What a DUF982 domain protein asks of a nanobody binder

The methionine that opens the target chain is an unusual thing to find in a binding site: a long, flexible, greasy side chain on a loop, lying near two more methionines on a helix. Around this oily patch the surface turns charged, with arginines, lysines and acids close by. The target is a DUF982 domain-containing protein from Mesorhizobium, and the binder is a nanobody, which meets its target mainly through three loops, CDR1, CDR2 and CDR3.

Every verdict on binding below rests on a predicted interface score, and the structures are models too; nothing here was measured in a laboratory. Residues are numbered sequentially along each chain shown.

Target sequence: MRDEQFDVPVTIESERTGRRLSVTRTVQAASLLVDKWPNEKRGPKYRAALKAMMDAMEQRRAVGTARRAFTAAAKEAHVFVREGRR
Starting nanobody: QVQLVESGGGLVQVGGSLRLSCVVSGSISSSYYIGWYRQAPGKRREMVADIFDEDMTYYAGSVKGRFTISRDNAKKTSYLQMNNVKPEDTGVYYCRLLSRGLYWGQGTQVTVSS

Folding the sequences together gives this model.
């Protein structure tokens, strides 16, 4: 019940390296937000995404809703590439 | 190996105060999330307060203005100051850590007596 799989993957890209990462799970997303997210990119969408991930891991929020919140945080940080396989 | 130990629980009178501590042992990143949660008998565990970075805190509406979360990064310890406690504050209080993993403490009981 601690880690849940997203309904679709969210692909993000490092501004520094251009490397892409497929984000598929709630713990993975939360870890990126806590450990790797640049401080200057931590706005309102970032805060909402972190809370949504924690809530989803407690089954207080649908995983799809949490994934959409993570997508919004990725767009706010300008690292969003796509949702889904392609 | 990361472990969390809560302490400071006990019996407290309505309107009184209590301070909980959560000590993190083991290796964690310099940026980490600490949340305090509570579970009353027969209810789901609920978030009470959390702290991330120096100035990013959140409080559940039911405790805002009465509880204060803080942390001491040098000691890897979070504090929950509980003031003006009410009977509905009774429950087991847990800390939750996110730092390269997700961890729970074992909990500390808080009982508010009338």
């Amino acid at each position: 019940m601690r880690d849940e799989q997203f309904d679709v993957p969210v692909t993000i890209e490092s501004e520094r390296t251009g490397r892409r990462l497929s984000v598929t799970r709630t713990v993975q997303a939360a870890s990126l937000l806590v450990d790797k997210w640049p401080n200057e990119k931590r706005g309102p969408k970032y805060r909402a995404a972190l809370k949504a991930m924690m809530d989803a891991m407690e089954q207080r929020r649908a995983v799809g809703t949490a994934r959409r919140a993570f997508t919004a945080a990725a767009k706010e940080a300008h690292v969003f590439v796509r949702e889904g396989r392609r | 190996q990361v472990q969390l130990v809560e302490s400071g629980g006990g019996l407290v009178q309505v309107g009184g105060s209590l301070r909980l501590s959560c000590v993190v042992s083991g290796s964690i990143s310099s940026s980490y999330y600490i949340g305090w949660y509570r579970q009353a008998p027969g209810k789901r565990r609920e978030m009470v307060a959390d702290i991330f970075d120096e100035d990013m805190t959140y409080y559940a509406g039911s405790v805002k203005g009465r509880f204060t979360i803080s942390r001491d990064n040098a000691k890897k310890t979070s504090y929950l100051q509980m003031n003006n406690v009410k009977p509905e504050d009774t429950g087991v209080y847990y800390c939750r850590l996110l730092s390269r993993g997700l961890y729970w403490g074992q909990g500390t009981q808080v009982t508010v007596s009338s």

On the target, Met1, Val27, Ala30, Val34, Leu50, Met54 and Met57 supply most of the greasy surface. Arg42, Arg47 and Lys51 carry positive charge, and Asp35, Asp55 and Glu58 negative charge. The starting nanobody has no reliably modelled position on this surface, so its own contacts are unknown. It is the first current lead, and each step changes whichever design is the lead at that point.

Step 1: what follows from S29R + L98E + R100L? This puts a positive charge in CDR1, and in CDR3 trades a greasy residue for an acid and a base for a greasy one. What the old residues touch is unknown.

Prediction: the variant is inferior by the score, and the lead stays unchanged. The new side chains have no dependable placement either, so no contact explains the drop.

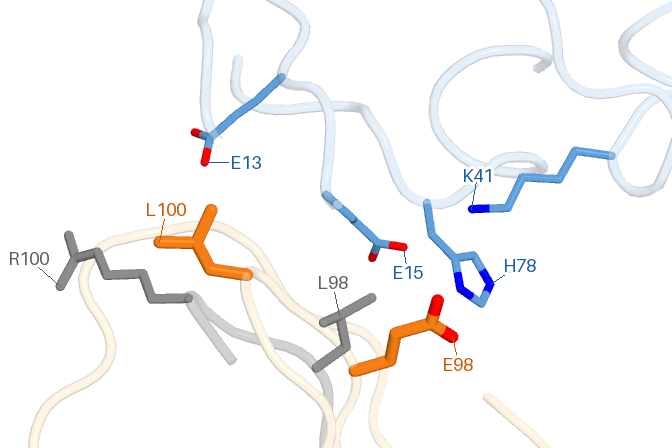
Close-up of L98E and R100L, with the old binder laid onto the new pose: old side chains gray, new ones orange, and target residues Glu13, Glu15, Lys41 and His78 blue. Only one of the repeated predictions is pictured each time, with dashes for its possible hydrogen bonds; a bond that most other predictions lack is treated as absent in the text.

Step 2: does a positive charge suit CDR3 position 98, if CDR2 changes too? The replacements are Y58T + L98R, giving up an aromatic ring and a greasy side chain. Neither old residue has a trusted contact.

Prediction: binding is expected to weaken, so neither replacement is kept. The model offers no firm pose from which to say why, or which of the two matters more.

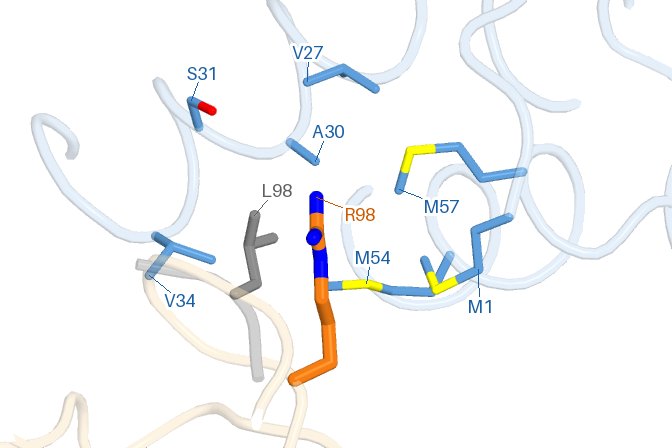
Close-up of L98R, with target residues Met1, Val27, Ala30, Ser31, Val34, Met54 and Met57.

Step 3: what if the change at position 98 is as gentle as L98I? Leucine and isoleucine are equally greasy and differ only in where they branch. The surroundings of Leu98 are still unresolved.

Prediction: isoleucine is inferior by the score here, and Leu98 stays. With both versions poorly placed, the cause remains open.

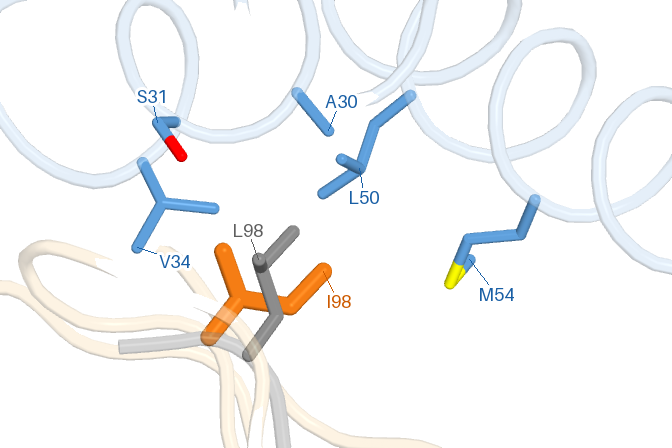
Close-up of L98I, with target residues Ala30, Ser31, Val34, Leu50 and Met54.

Step 4: would a larger aromatic ring help in CDR2? The replacement is F52W, at a position whose partners on the target are not yet known.

Prediction: the tryptophan version is predicted to weaken binding, and Phe52 remains in the current lead. No reliable contacts are available to account for it.

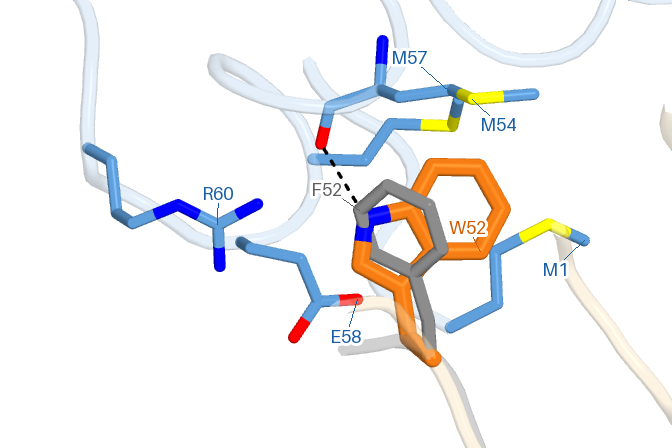
Close-up of F52W, with the old binder laid onto the new pose and target residues Met1, Met54, Met57, Glu58 and Arg60.

Step 5: what do F52L + Y58K do together? Two aromatic rings leave CDR2, one for a smaller greasy side chain and one for a positive charge. Contacts of the old pair are again undefined.

Prediction: the score hardly moves, and the lead is kept as it is. Two opposing effects could cancel, or neither change may matter; the uncertain model cannot say.

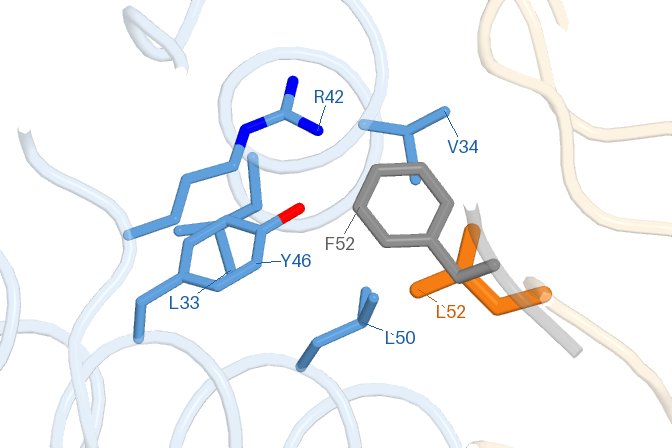
Close-up of F52L, with target residues Leu33, Val34, Arg42, Tyr46 and Leu50.

Step 6: what does one replacement in each loop bring, S31N + Y58N + L102F? CDR1 gains an amide, CDR2 swaps a ring for an amide, and CDR3 gains a ring. None of the old residues has a settled position.

Prediction: the trio is superior by the score, and all three replacements join the current lead. The model now shows Asn31 hydrogen bonding to target Asn39 and lying against Arg42, while Phe102 sits among Met1, Val27, Met54 and Met57. Asn58 only grazes Lys51. A greasy ring among greasy side chains is a plausible contributor, but the three are not separated.

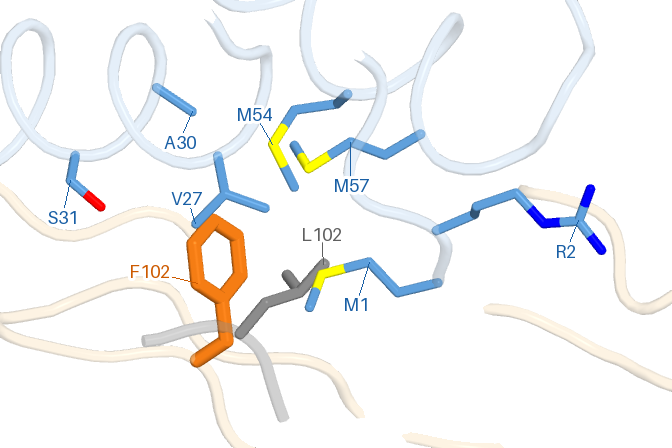
Close-up of L102F, with target residues Met1, Arg2, Val27, Ala30, Ser31, Met54 and Met57.

Step 7: can CDR3 position 96 do without its charge? The replacement is R96Y. Arg96 rests on target Met1 and Met54 and forms a salt bridge with Glu58.

Prediction: tyrosine is predicted to strengthen binding, and R96Y is carried forward. Tyr96 keeps Met1 but gives up the salt bridge. The whole pose shifts: binder Tyr33 now reaches Leu50, and binder Tyr37 meets Met1 and hydrogen bonds to Glu58, while Phe52 leaves Arg47. The benefit probably comes from this rearrangement more than from Tyr96's own contacts.

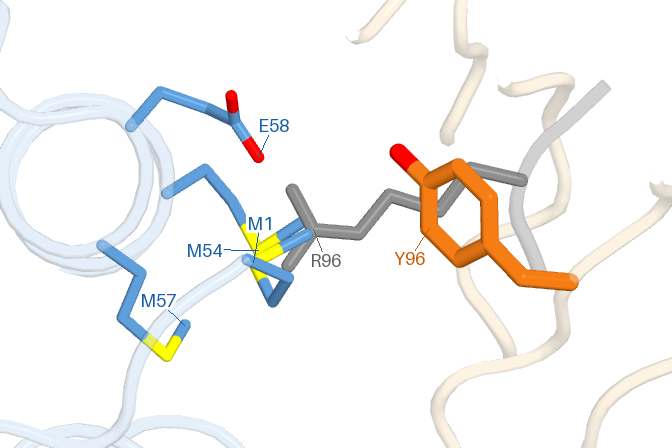
Close-up of R96Y, with target residues Met1, Met54, Met57 and Glu58.

Step 8: what happens when a CDR2 acid becomes a large ring, D53W? Binder Asp53 forms a salt bridge with target Arg47.

Prediction: binding is expected to weaken greatly, and Asp53 stays. The model no longer places the loop residue with any confidence. Tryptophan has no negative charge to pair with Arg47, which is a likely part of the loss.

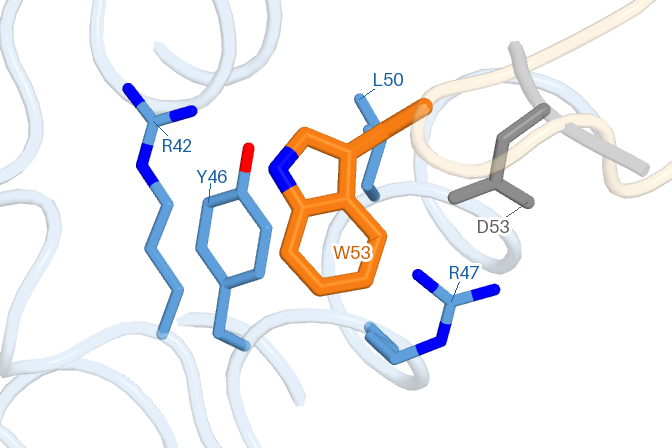
Close-up of D53W, with the variant laid onto the earlier design's pose and target residues Arg42, Tyr46, Arg47 and Leu50.

Step 9: could a second acid near Arg47 serve in place of a greasy residue? The replacement is M56D, also in CDR2. Met56 lies against target Arg47 and Leu50.

Prediction: the aspartate version is far inferior by the score, and methionine is retained. Asp56 makes only glancing contact with Tyr46 and Arg47, and the pose moves. New hydrogen bonds appear elsewhere, but those from Asn31 to Arg42 and from Tyr37 to Glu58 disappear. A short, charged side chain probably cannot replace methionine's greasy contact with Leu50.

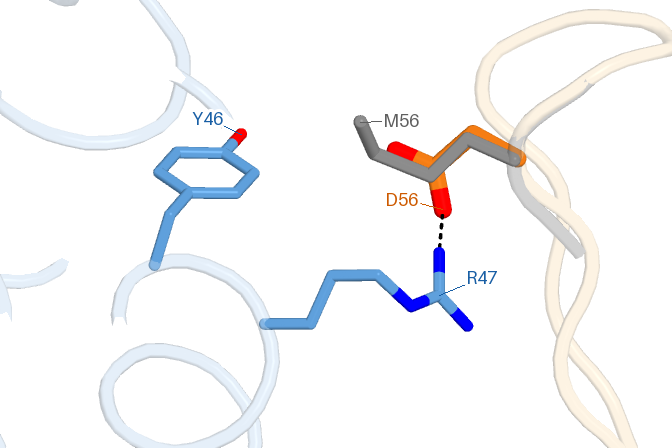
Close-up of M56D, with the old binder laid onto the new pose and target residues Tyr46 and Arg47.

Step 10: what does a positive charge do at position 58, with a small change in CDR3? The replacements are N58K + S99T. Asn58 hydrogen bonds to target Lys51, and Ser99 lightly brushes Ser31, Val34 and Asp35.

Prediction: the pair is superior by the score, and both replacements are carried forward. Lys58 forms salt bridges with target Asp55 and Glu58, and the backbone of Thr99 hydrogen bonds to Ser31. Opposite charges meeting at position 58 offer a sensible reason, though the test does not isolate it. Binder Asp50 now sits near Glu58, a pairing of like charges.

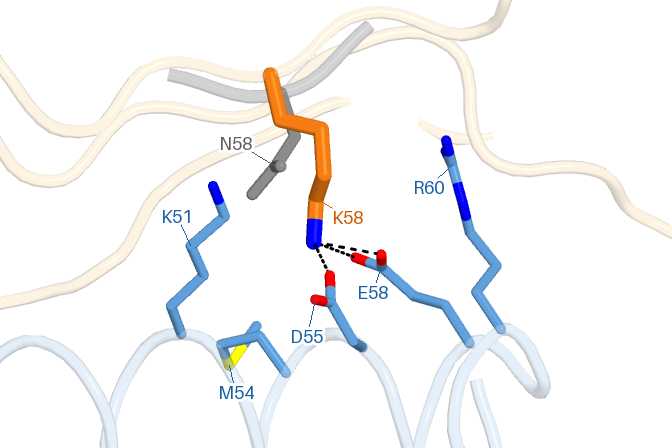
Close-up of N58K, with target residues Lys51, Met54, Asp55, Glu58 and Arg60.

Step 11: is an uncharged look-alike enough at position 53, when CDR3 also gains bulk? The replacements are D53N + G101Y. Asp53 holds its salt bridge to Arg47, and Gly101 just reaches target Ser31.

Prediction: this pair is predicted to weaken binding by a wide margin, and neither replacement is kept. Neither new residue holds a stable contact with the target, although Tyr37, Phe52 and Tyr96 pick up others. Asparagine's lack of charge fits the lost bridge, but the added tyrosine may share the blame.

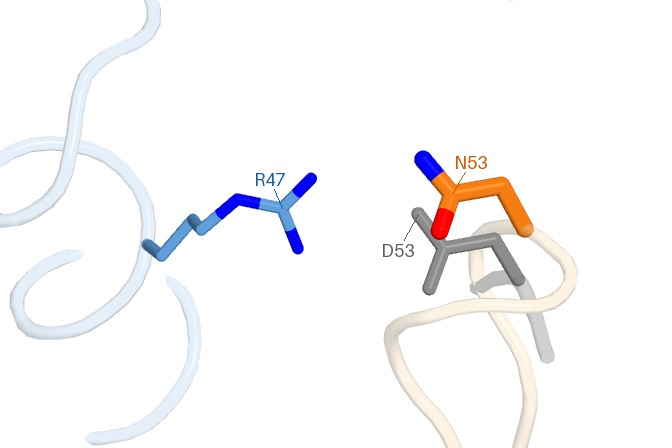
Close-up of D53N, with target residue Arg47.

Step 12: does CDR3 position 102 need its ring? The replacement is F102L, which restores the starting residue. Phe102 now leans on target Met1 alone.

Prediction: leucine is superior by the score, and it enters the current lead. Leu102 touches Met1 just as phenylalanine does. Elsewhere Leu98 loses Val34, and Lys58 comes near Arg60, another like charge. These contacts do not explain the gain.

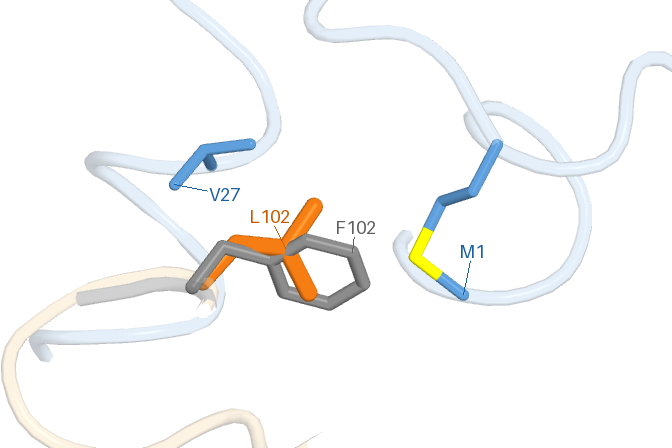
Close-up of F102L, with target residues Met1 and Val27.

Step 13: what if isoleucine returns to position 98, this time with a CDR2 acid removed? The replacements are E54A + L98I. Glu54 has no lasting contact with the target; Leu98 rests on Ala30 and Met54.

Prediction: binding is expected to strengthen, and both replacements are carried forward. Ile98 keeps the same two neighbors, and Ala54 remains without a stable partner. The backbone of Gly101 gains a hydrogen bond to target Ser31, and Lys58 is no longer crowded by Arg60, but Phe52 loses Val34. The pair cannot be divided, and the contacts give no clear reason.

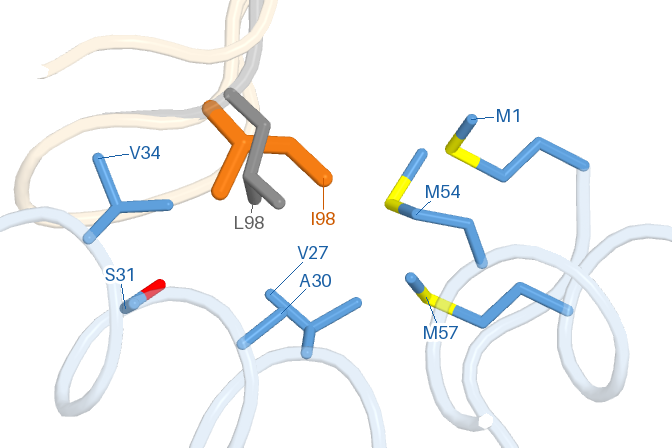
Close-up of L98I, with target residues Met1, Val27, Ala30, Ser31, Val34, Met54 and Met57.

Step 14: how do two binder tyrosines compare with smaller side chains, Y33L + Y96S? Tyr33, in CDR1, sits on target Leu50 and Met54; Tyr96, in CDR3, covers Met1 and Met54.

Prediction: the double variant is inferior by the score, and both tyrosines stay. Leu33 keeps its neighbors, whereas Ser96 only skims Met1. Lys58 also loses its bridge to Glu58, and Ile98 its contact with Met54. Serine is small and polar, so lost greasy contact is a reasonable guess, but the two replacements are not tested apart.

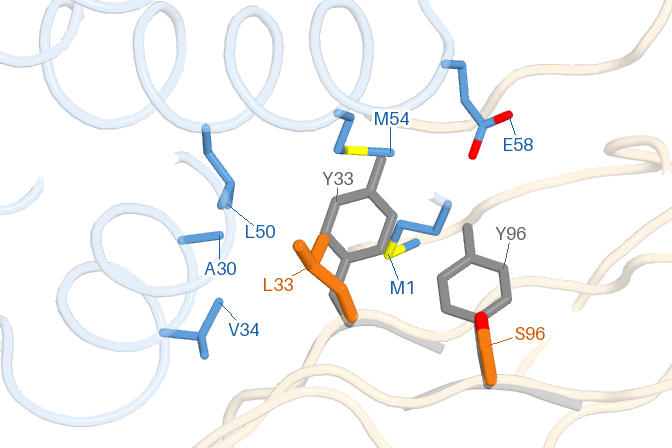
Close-up of Y33L and Y96S, with target residues Met1, Ala30, Val34, Leu50, Met54 and Glu58.

Step 15: does the extra methyl group on threonine count at CDR3 position 99? The replacement is T99S. Thr99 makes slight contact with target Ser31, Val34 and Asp35.

Prediction: the two versions are level by the score, so the lead keeps its threonine. The backbone of Ser99 hydrogen bonds to Ser31, and Ile98 gains Val34. Serine and threonine are both small and carry a hydroxyl, which may be why so little changes.

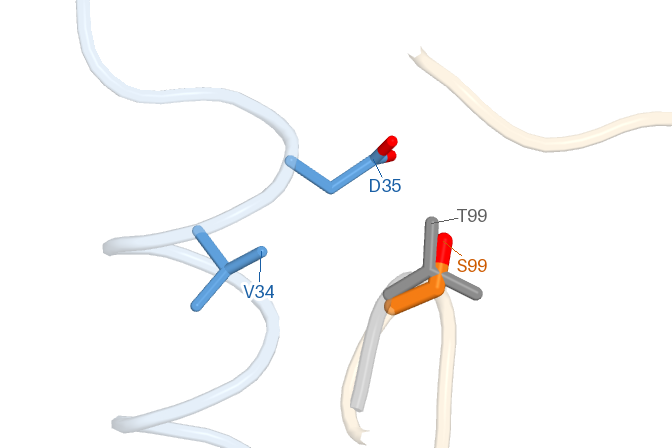
Close-up of T99S, with target residues Val34 and Asp35.

Step 16: what if three contact residues shrink at once, N31S + Y32A + Y96S? Asn31 lies on target Val34 and hydrogen bonds to Arg42, Tyr32 lightly meets Val34, and Tyr96 covers Met1 and Met54.

Prediction: the triple variant is far inferior by the score, and none of it is adopted. Ser31 hydrogen bonds to the backbone of Val34 instead of to Arg42, Ala32 still brushes Val34, and Ser96 barely reaches Met1. Tyr33 also lets go of Leu50. Lost side-chain surface is a likely factor, with no way to apportion it.

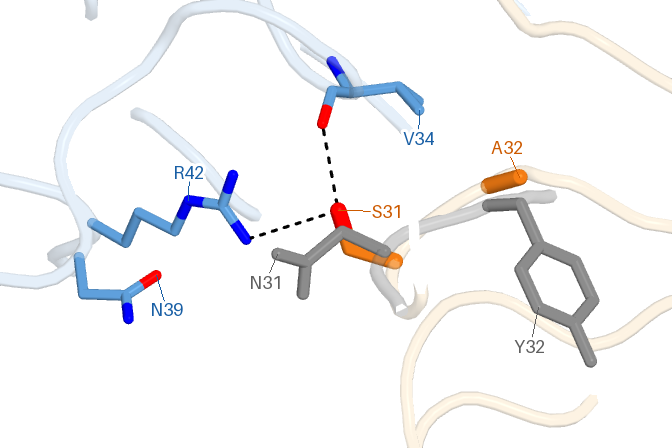
Close-up of N31S and Y32A, with target residues Val34, Asn39 and Arg42.

Step 17: would greasier, larger side chains suit CDR1, as in N31I + Y33W? Asn31 touches Val34 and hydrogen bonds to Arg42; Tyr33 rests on Leu50 and Met54.

Prediction: the pair is predicted to weaken binding, and CDR1 stays as it was. Trp33 holds both of its neighbors, while Ile31 has only faint contact with Val34 and Arg42. Isoleucine cannot form a side-chain hydrogen bond, which may contribute, though Trp33 is not cleared.

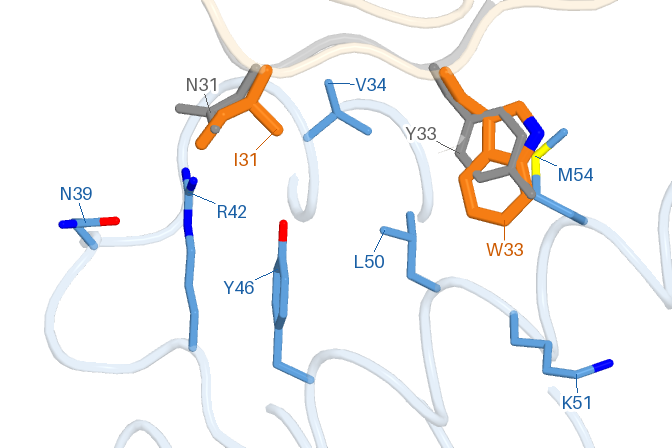
Close-up of N31I and Y33W, with target residues Val34, Asn39, Arg42, Tyr46, Leu50, Lys51 and Met54.

Step 18: can a mid-sized greasy residue stand in at CDR2 position 53? The replacement is D53I, made alone. Asp53 is bridged to target Arg47.

Prediction: isoleucine is inferior by the score, and the aspartate remains. Ile53 only brushes Arg47. Binder Asp55 forms a salt bridge with Arg47 instead, and Phe52 gains Val34, yet Asn31 loses its bond to Arg42 and Tyr37 its bond to the backbone of Met1. The missing charge at position 53 is the likeliest reason, and the substitute bridge does not appear to make up for it.

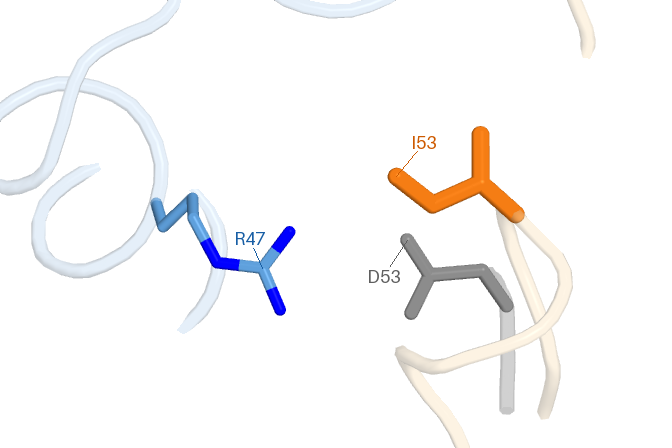
Close-up of D53I, with target residue Arg47.

The best design overall is therefore the one reached at step 13. It differs from the start by S31N + E54A + Y58K + R96Y + L98I + S99T, is far superior to it by the score, and has a confidently modelled interface.

Final nanobody: QVQLVESGGGLVQVGGSLRLSCVVSGSISSNYYIGWYRQAPGKRREMVADIFDADMTKYAGSVKGRFTISRDNAKKTSYLQMNNVKPEDTGVYYCYLITRGLYWGQGTQVTVSS

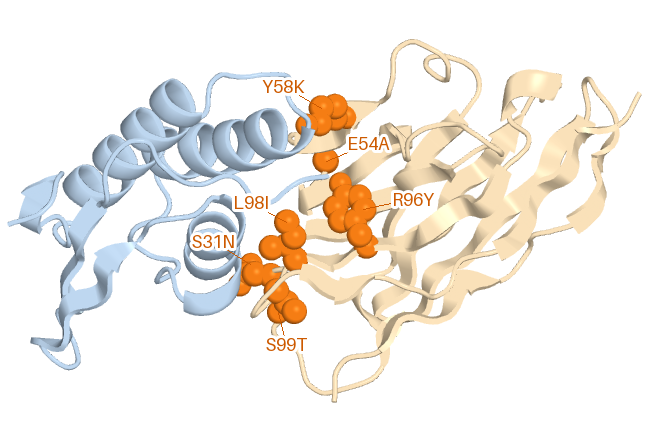
The whole final complex, with the target pale blue, the binder pale orange, and the side chains that differ from the start shown as orange spheres.

What does this target want from a binder? The predictions favor greasy and aromatic side chains over the patch formed by Met1, Val27, Ala30, Leu50 and Met54. In the final model, binder Tyr33, Tyr96, Ile98 and Leu102 cover it from the loops, with help from Tyr37 and Trp104 in the framework. Leucine is favored over phenylalanine at 102 in the one direct comparison. Isoleucine at 98 depends on context: it scores lower in the starting design and higher when it arrives with E54A. The case for tyrosine at 33 and 96 is suggestive, since their later substitutes were tried only in company.

Around that patch, the predictions favor matched charge. Position 53 wants an acid facing Arg47: tryptophan and isoleucine each score lower alone, and asparagine does so alongside another change. Position 58 appears to want a base facing Asp55 and Glu58, though lysine came in with S99T. Position 56 favors methionine, lying along Arg47, Leu50 and Lys51, over aspartate. Position 31 seems to suit asparagine, which can reach Arg42, but serine and isoleucine were tested there only in combinations. Position 99 accepts serine or threonine equally.

What to avoid, on these predictions, is removing the negative charge at 53 or putting one in place of the methionine at 56. Trimming several contact residues together also looks costly. One question stays open: binder Asp50 lies near target Glu58, a like-charge pairing that no step examines.